Scientist: The binder covers a largely hydrophobic patch of helices and loops, with charged residues at its rim, on a cyclin N-terminal domain-containing protein from Orbilia.

The target sequence is: MFLVGVLLNVTKTTRAIAMEYYHRLSETERQDFEEFSDIEIFFCLLVIALKYDQDCAPTMGSAIKIFNTYAPMAYEDLELDRMLSLEVTILQALDWDVYYAYQNDDD

The starting 69-residue minibinder is: PSEEEFTPEELELIDLVDAIMDEYPGEEAAEKLKELEEENAGKYSEEELASGMVALIIRDFIRFKRARQ

Structure prediction before any mutation:
């Protein structure tokens, strides 16, 4: 099983997309994100970017398990319920037009 | 904080994973990482390669924060 390459395929393109999302968020009201740490926000943006950029992206739960397993001890574990709430908040702040284009399905 | 989080050996692994992730699309990157694991048995385990991937993410986060001020 290719655990490493399959679960978090964060190419330079994916990471650049996450940085663009962060730039857009900096133009919105930060009160919605006040309770979240910078690493929580950054990692959530990476997962959203993975889902947008890759057809075979991990679920938030799978991504969190990898982070919590392998991150240096200086980083606190990410909690699924918090990260799912943050994901919805970020998607709302990013304007769902980007989300709709990502699905690119029959309307 | 960045230097304190990574040894020179970890930084070497981060650079290697970064180059693979940059050069190859999805499934090909996974194949290259598997080849690296198999060719470097004893130097990089599957667990160490997974740690390198997360370390790359954290390095990018630190760089991201530094750029923001």
């Amino acid at each position: 099983m290719f655990l490493v390459g399959v679960l978090l395929n964060v190419t330079k393109t994916t990471r650049a997309i996450a940085m663009e999302y962060y730039h857009r968020l900096s133009e919105t009201e930060r009160q919605d994100f006040e309770e979240f740490s910078d690493i929580e926000i950054f990692f959530c943006l990476l997962v959203i970017a993975l889902k947008y950029d890759q057809d075979c992206a991990p679920t938030m739960g799978s991504a969190i398990k990898i982070f919590n397993t392998y991150a240096p001890m200086a980083y606190e574990d990410l909690e699924l319920d918090r990260m799912l709430s943050l994901e919805v908040t970020i998607l709302q702040a990013l304007d769902w037009d980007v989300y709709y284009a990502y699905q690119n399905d029959d309307d | 904080p960045s230097e304190e989080e990574f040894t020179p050996e970890e930084l070497e692994l981060i650079d290697l994973v970064d180059a693979i992730m940059d050069e190859y699309p999805g499934e090909e990157a996974a194949e290259k990482l598997k080849e690296l694991e198999e060719e470097n048995a004893g130097k990089y385990s599957e667990e160490e390669l997974a740690s390198g991937m997360v370390a790359l993410i954290i390095r990018d986060f630190i760089r991201f924060k530094r750029a923001r001020q």

Colleague: Its third helix makes most of the contacts. All structures and outcomes here are computed, by comparing predicted interfaces, and none is measured. Each step is judged against the reference, the best design so far. Substitutions are always in the binder, and the residues they touch are the target's.

Scientist: We begin with methionine in place of Glu46, phenylalanine for Leu49, valine for Ile57 and histidine for Phe64. The first two graze Val4, Ile57 rests on Val10, Phe43 and Leu46, and Phe64 on Met19, Tyr22 and Phe42. Does predicted affinity go up or down?

Colleague: Far down, with no reliable placement on the target. Shrinking one hydrophobic contact and making another more polar may be responsible.

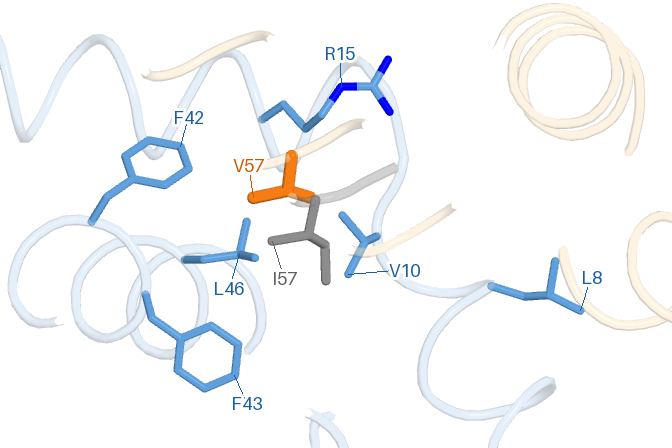
Valine for Ile57 near Val10, Phe43 and Leu46, with the old side chain gray, the new orange and target residues blue. In every panel, a dashed line is a polar contact in that particular model; a bond that most other predictions lack is treated as absent in the text.

Scientist: Take valine in place of Ala30, isoleucine for Leu33, tyrosine for Ala50 and tryptophan for Asp60. The second-helix pair skim Gly5 and Val4, Ala50 meets Tyr70, and Asp60 forms a salt bridge with Arg15. What's the predicted verdict?

Colleague: Very unfavorable, and the binding mode is uncertain. The large rings might crowd the interface, though neither is tested alone.

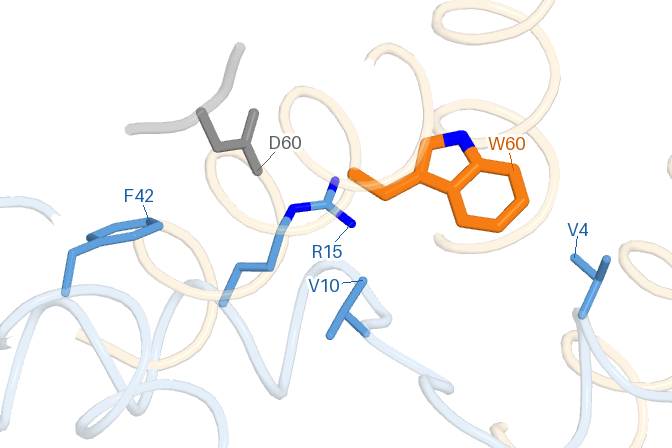
Tryptophan for Asp60 near Val10, Arg15 and Phe42.

Scientist: Consider isoleucine in place of Gly26, a loop residue brushing Asn9, and lysine for Arg68, which hydrogen-bonds to Tyr22 and pairs with Asp38. Better or worse than the reference?

Colleague: Much worse in the prediction, with no dependable pose. Lysine keeps the charge, so perhaps the loop needs glycine's flexibility.

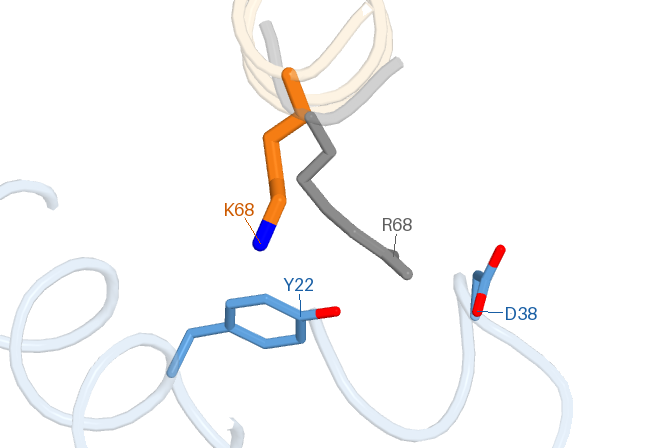
Lysine for Arg68 near Tyr22 and Asp38.

Scientist: I'd welcome your opinion on glutamine in place of Glu31, alanine for Leu49, and valine for both Leu56 and Ile58. Glu31 has no lasting contact, Leu49 grazes Val4, Leu56 lies against Arg15, and Ile58 against Phe67, Ala71, Pro72 and Tyr75.

Colleague: Predicted affinity falls sharply, and placement is unclear. Three hydrophobic side chains shrink together, possibly leaving gaps.

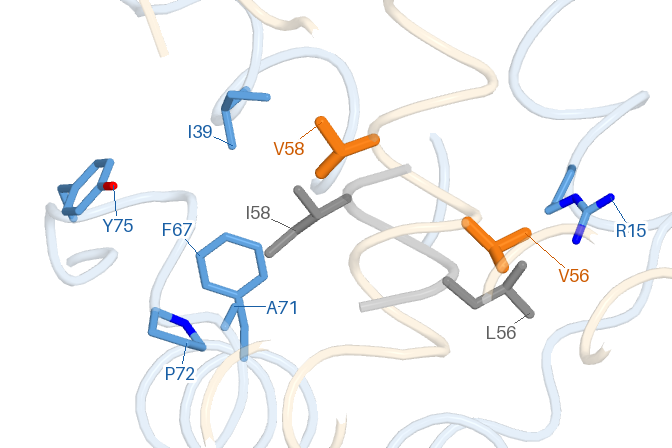
Valines for Ile58 and Leu56 near Arg15, Phe67, Pro72 and Tyr75.

Scientist: What's the verdict on histidine in place of Leu56, beside Arg15, with valine for Ile62, which just reaches Tyr75?

Colleague: Far weaker predicted binding, without a trustworthy pose. Leucine may suit the arginine's hydrocarbon stem better than a polar ring does.

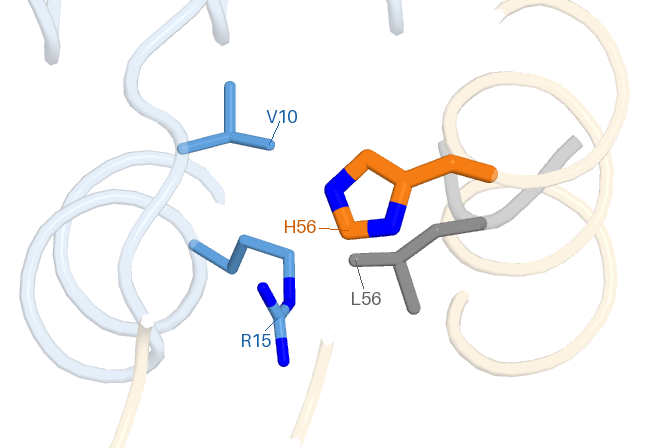
Histidine for Leu56 near Val10 and Arg15.

Scientist: Would lysine in place of Glu31, off the interface, and tyrosine for Phe61, nestled among Asp38, Ile39, Phe42 and Tyr75, do better or worse?

Colleague: Much worse, the prediction says, and it settles on no pose. The added hydroxyl may not fit, although the charge reversal could also matter.

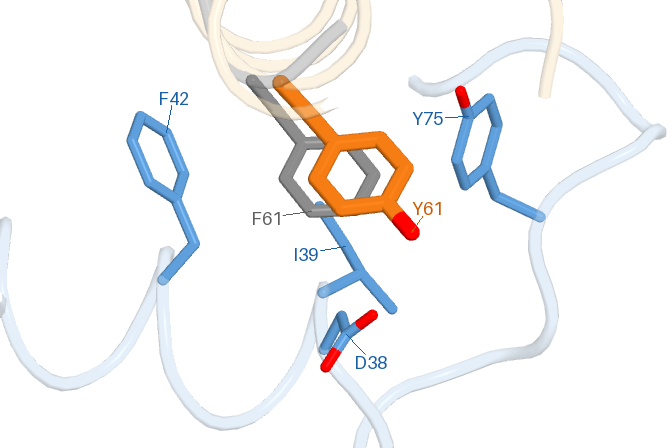
Tyrosine for Phe61 near Asp38, Ile39, Phe42 and Tyr75.

Scientist: Try phenylalanine in place of Ala30 and Ser51, valine for Ala50 and methionine for Ile58. Ala30 skims Gly5, Ala50 and Ser51 border Tyr70, and Ile58 sits against Phe67 and Tyr75. Up or down?

Colleague: Steeply down in predicted affinity, with no credible placement. Valine favors helices less than alanine, and the rings add bulk, but the cause is unresolved.

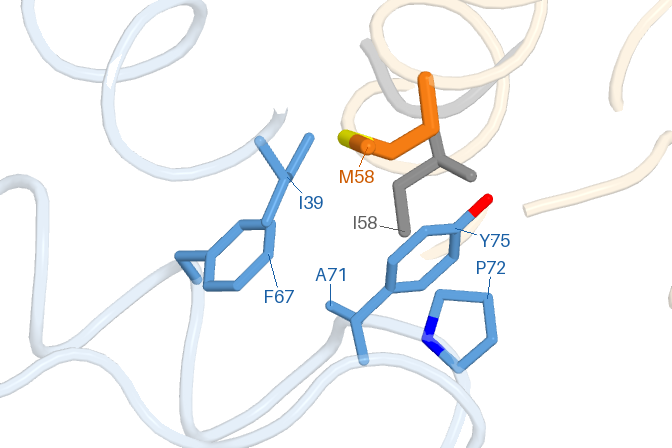
Methionine for Ile58 near Phe67, Pro72 and Tyr75.

Scientist: And the verdict on serine in place of Ile57 with valine for Ile58? These isoleucines cover the patch from Val10 and Phe43 across to Phe67 and Tyr75.

Colleague: Strongly unfavorable for predicted binding, and the pose is in doubt. Smaller side chains, one of them polar, probably leave that greasy surface poorly filled.

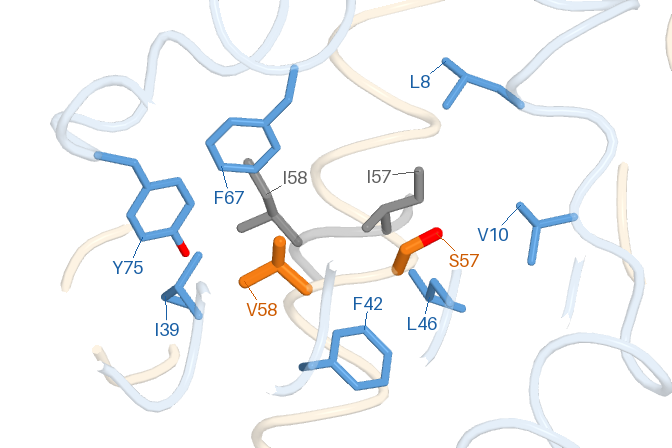
Serine for Ile57 and valine for Ile58 near Val10, Leu46 and Phe67.

Scientist: How does the reference compare with leucine in place of Ile57, which touches Val10, Phe43 and Leu46, plus glutamate for Ile62, at the edge of Tyr75?

Colleague: The variant is predicted to bind worse. The binder shifts, Leu57 trades Phe43 for Arg15, and Glu62 grazes Ile39. Despite new contacts elsewhere, Ile58 loses Ala71, Phe61 loses Tyr75 and Arg68 stops resting on Tyr22. Side-chain shape may matter here as well as size.

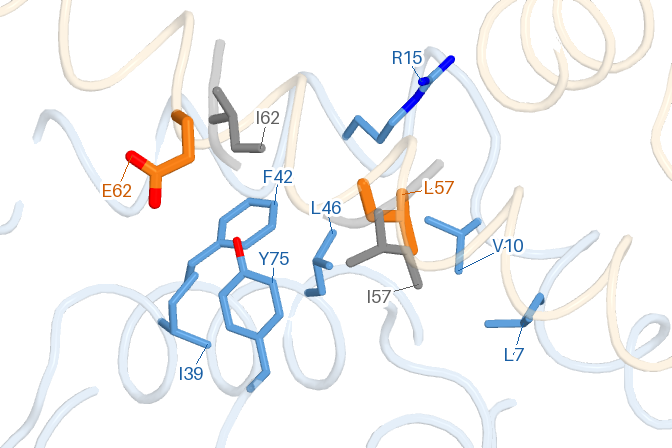
Leucine for Ile57 and glutamate for Ile62 near Val10, Arg15 and Ile39.

Scientist: Which way does affinity move with tryptophan in place of Leu49, close to Val4, and isoleucine for Phe64, against Met19, Tyr22 and Phe42?

Colleague: The prediction is far down, with no convincing pose. Those aromatic neighbors may prefer a flat ring, or tryptophan may be too large.

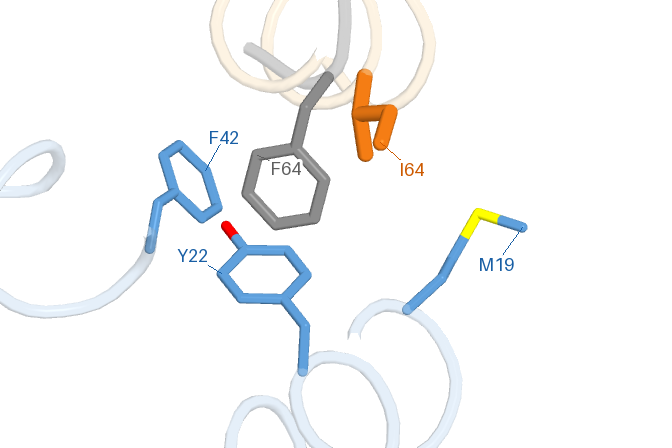
Isoleucine for Phe64 near Met19, Tyr22 and Phe42.

Scientist: What's the verdict on lysine in place of Ser51, which brushes Tyr70, and tyrosine for Asp60, the salt-bridge partner of Arg15?

Colleague: Favorable: stronger predicted binding, so both carry into the new reference. Lys51 lies against Tyr70, and Tyr60 against Val10 and Arg15. The added packing seems to outweigh the lost salt bridge, even with the binder's Arg63 now near Arg15's like charge. Tyrosine is smaller than the tryptophan tried earlier, but the accompanying substitutions differ too.

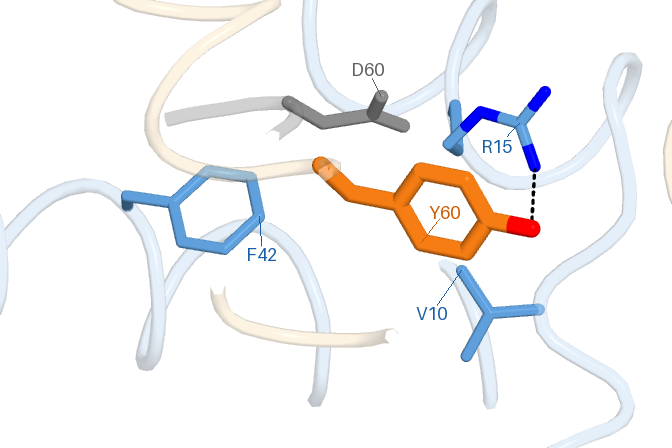
Tyrosine for Asp60 near Val10, Arg15 and Phe42.

Scientist: Would serine in place of both Glu4 and Asp22 beat that reference? Glu4, in a loop, has no regular partner, while first-helix Asp22 now pairs with Arg15.

Colleague: Predicted binding is about the same, so the reference stays. Ser4 remains free, and a few contacts elsewhere disappear. Ser22 hydrogen-bonds to Arg15, perhaps standing in for the salt bridge.

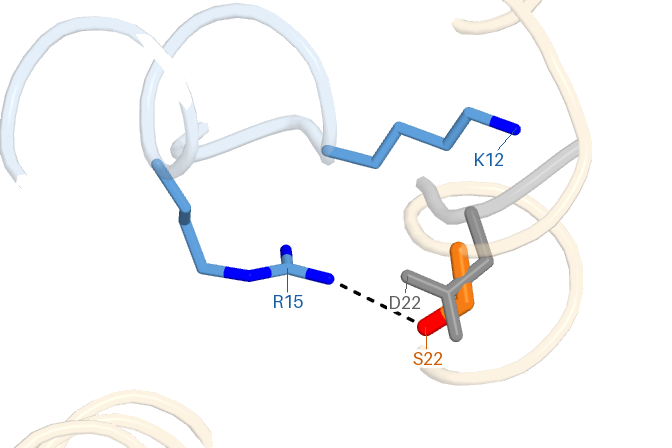
Serine for Asp22 near Lys12 and Arg15.

Scientist: Your opinion on tryptophan in place of the unengaged Glu4, and phenylalanine for Glu47, which skims Tyr70?

Colleague: Predicted affinity drops a long way, and no pose is dependable. The old contacts are too slight to explain it.

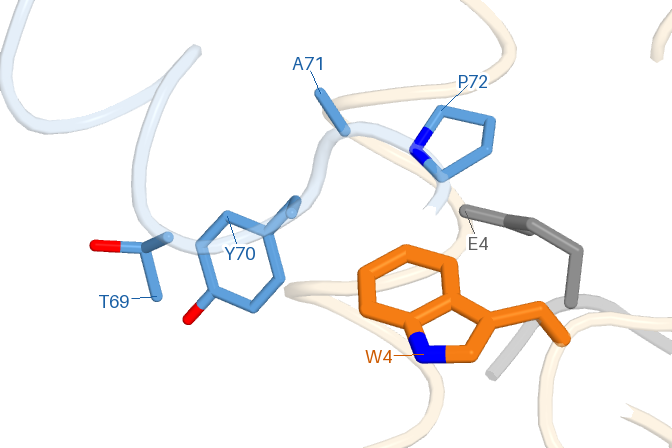
Tryptophan for Glu4 near Tyr70, Ala71 and Pro72.

Scientist: What about tyrosine in place of that same Glu4, with isoleucine for Glu37, which rests on Met1 from the second helix?

Colleague: Unfavorable: much weaker predicted binding. Tyr4 finds no steady partner, and Ile37 touches Leu8 instead. These contacts don't account for so large a loss.

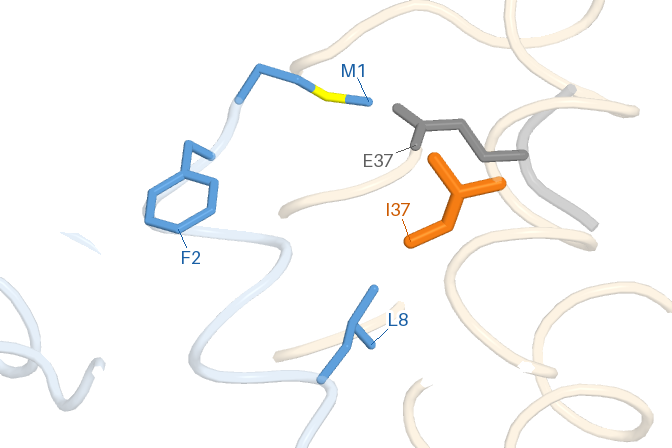
Isoleucine for Glu37 near Met1, Phe2 and Leu8.

Scientist: Take methionine in place of Ala50, against Tyr70, and histidine for Arg68, which touches Tyr22 and forms a salt bridge with Asp38. Better or worse?

Colleague: Predicted to be better, and both join the reference. Met50 reaches Leu3, Val4 and Ile66 as well as Tyr70. His68 keeps Tyr22 but gives up Asp38, and the binder's Gly26 gains a backbone hydrogen bond to Asn9. Flexible methionine may fill space that valine and tyrosine fit poorly, though its effect isn't isolated.

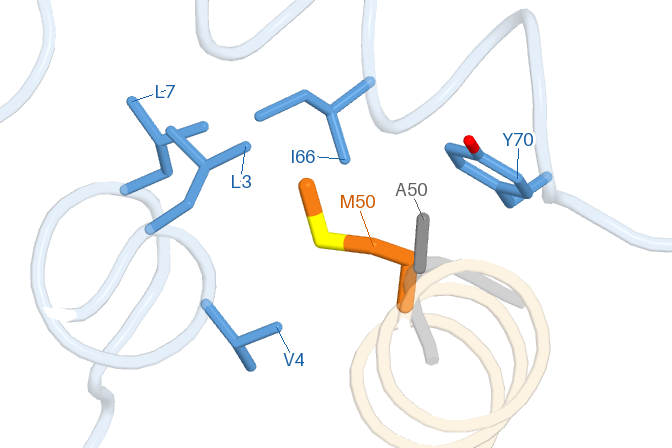
Methionine for Ala50 near Leu3, Val4, Ile66 and Tyr70.

Scientist: Does arginine in place of Glu37, now on Phe2, with glutamate for Lys51, on Tyr70, push affinity up or down?

Colleague: Far down in the prediction, leaving the pose uncertain. Neither had a salt bridge with the target, so the reversals might instead upset the binder's own charge pattern.

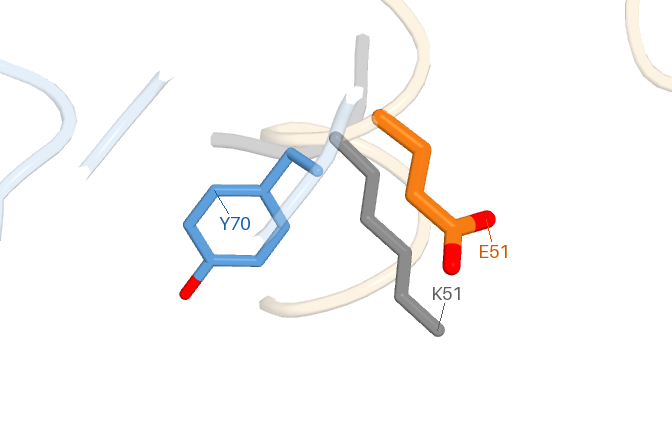
Glutamate for Lys51 near Tyr70.

Scientist: What's the verdict on serine in place of Pro25, arginine for Ala30, isoleucine for Leu49 and methionine for Ala55? Pro25 grazes Thr11, Ala30 skims Gly5 and Asn9, Leu49 touches Phe2, and Ala55 has no stable contact.

Colleague: Favorable: stronger predicted binding, and all four are kept. Ser25 and Ile49 retain the old contacts. Arg30 lies on Val6 and hydrogen-bonds to Gln54, while Met55 covers Ala71 and Pro72. Longer side chains plausibly widen the interface, though the credit can't be divided.

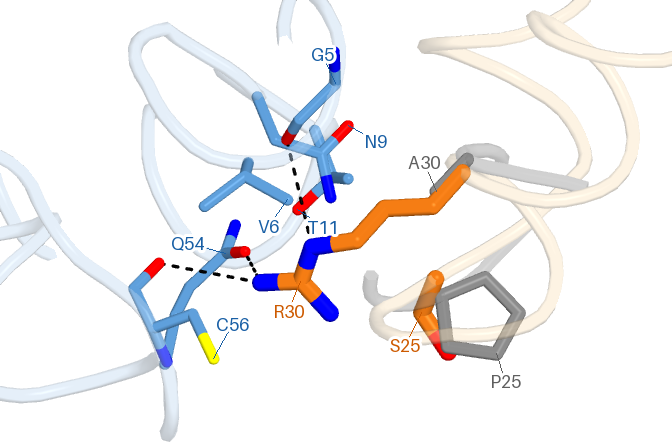
Arginine for Ala30 and serine for Pro25 near Val6, Thr11 and Gln54.

Scientist: Would tryptophan in place of Asp22, paired with Arg15, and leucine for Phe64, on Met19, Tyr22 and Phe42, bind better or worse?

Colleague: Much worse by prediction, with no reliable pose. A polar partner for Arg15 and an aromatic contact both go, and either could matter.

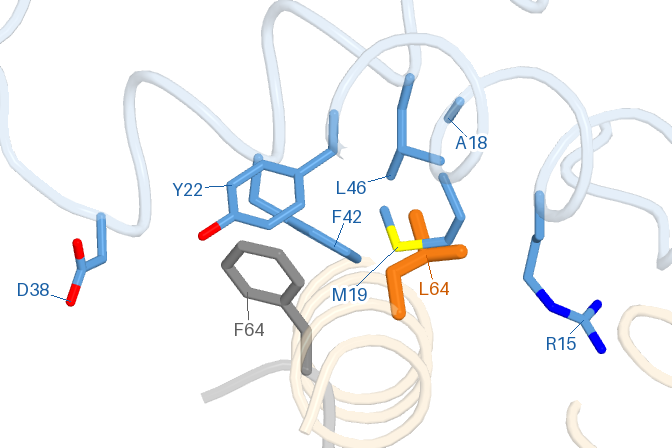
Leucine for Phe64 near Met19, Tyr22 and Phe42.

Scientist: Which design comes out best?

Colleague: The one carrying Ser25, Arg30, Ile49, Met50, Lys51, Met55, Tyr60 and His68. It has a confidently modelled interface and is predicted to bind far better than the start.

Its sequence is: PSEEEFTPEELELIDLVDAIMDEYSGEEAREKLKELEEENAGKYSEEEIMKGMVMLIIRYFIRFKRAHQ

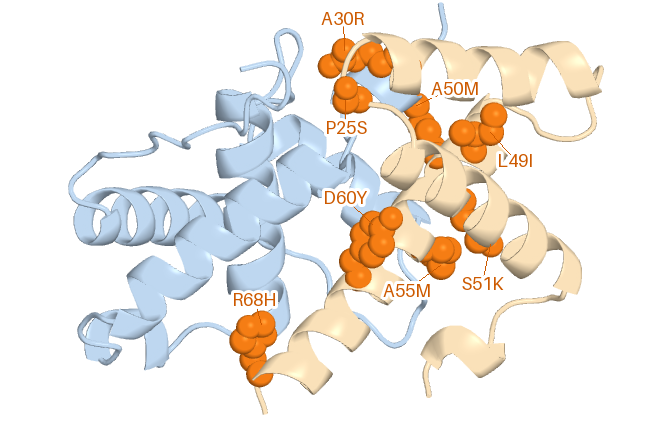
The final complex, with the target pale blue, the binder pale orange and side chains that differ from the start as orange spheres.

Scientist: So what does this target want from a binder?

Colleague: The predictions favor a hydrophobic third-helix face: Val54, Ile57 and Ile58 over the target's Val10, Phe43 and Phe67, with Phe61 and Phe64 around its Phe42. Every variant altering those isoleucines or phenylalanines fares worse, though always alongside other substitutions.

Around that core, they favor long, flexible side chains: Met50 and Lys51 at the target's Tyr70, Met55 at its Pro72 and Arg30 at its Gln54. The target's Arg15 suits the binder's Tyr60 and a small polar residue at position 22, while the salt bridges from binder positions 60 and 68 appear dispensable. The predictions discourage shrinking the core, making it polar, or adding large rings at peripheral binder positions such as 4, 30 and 49.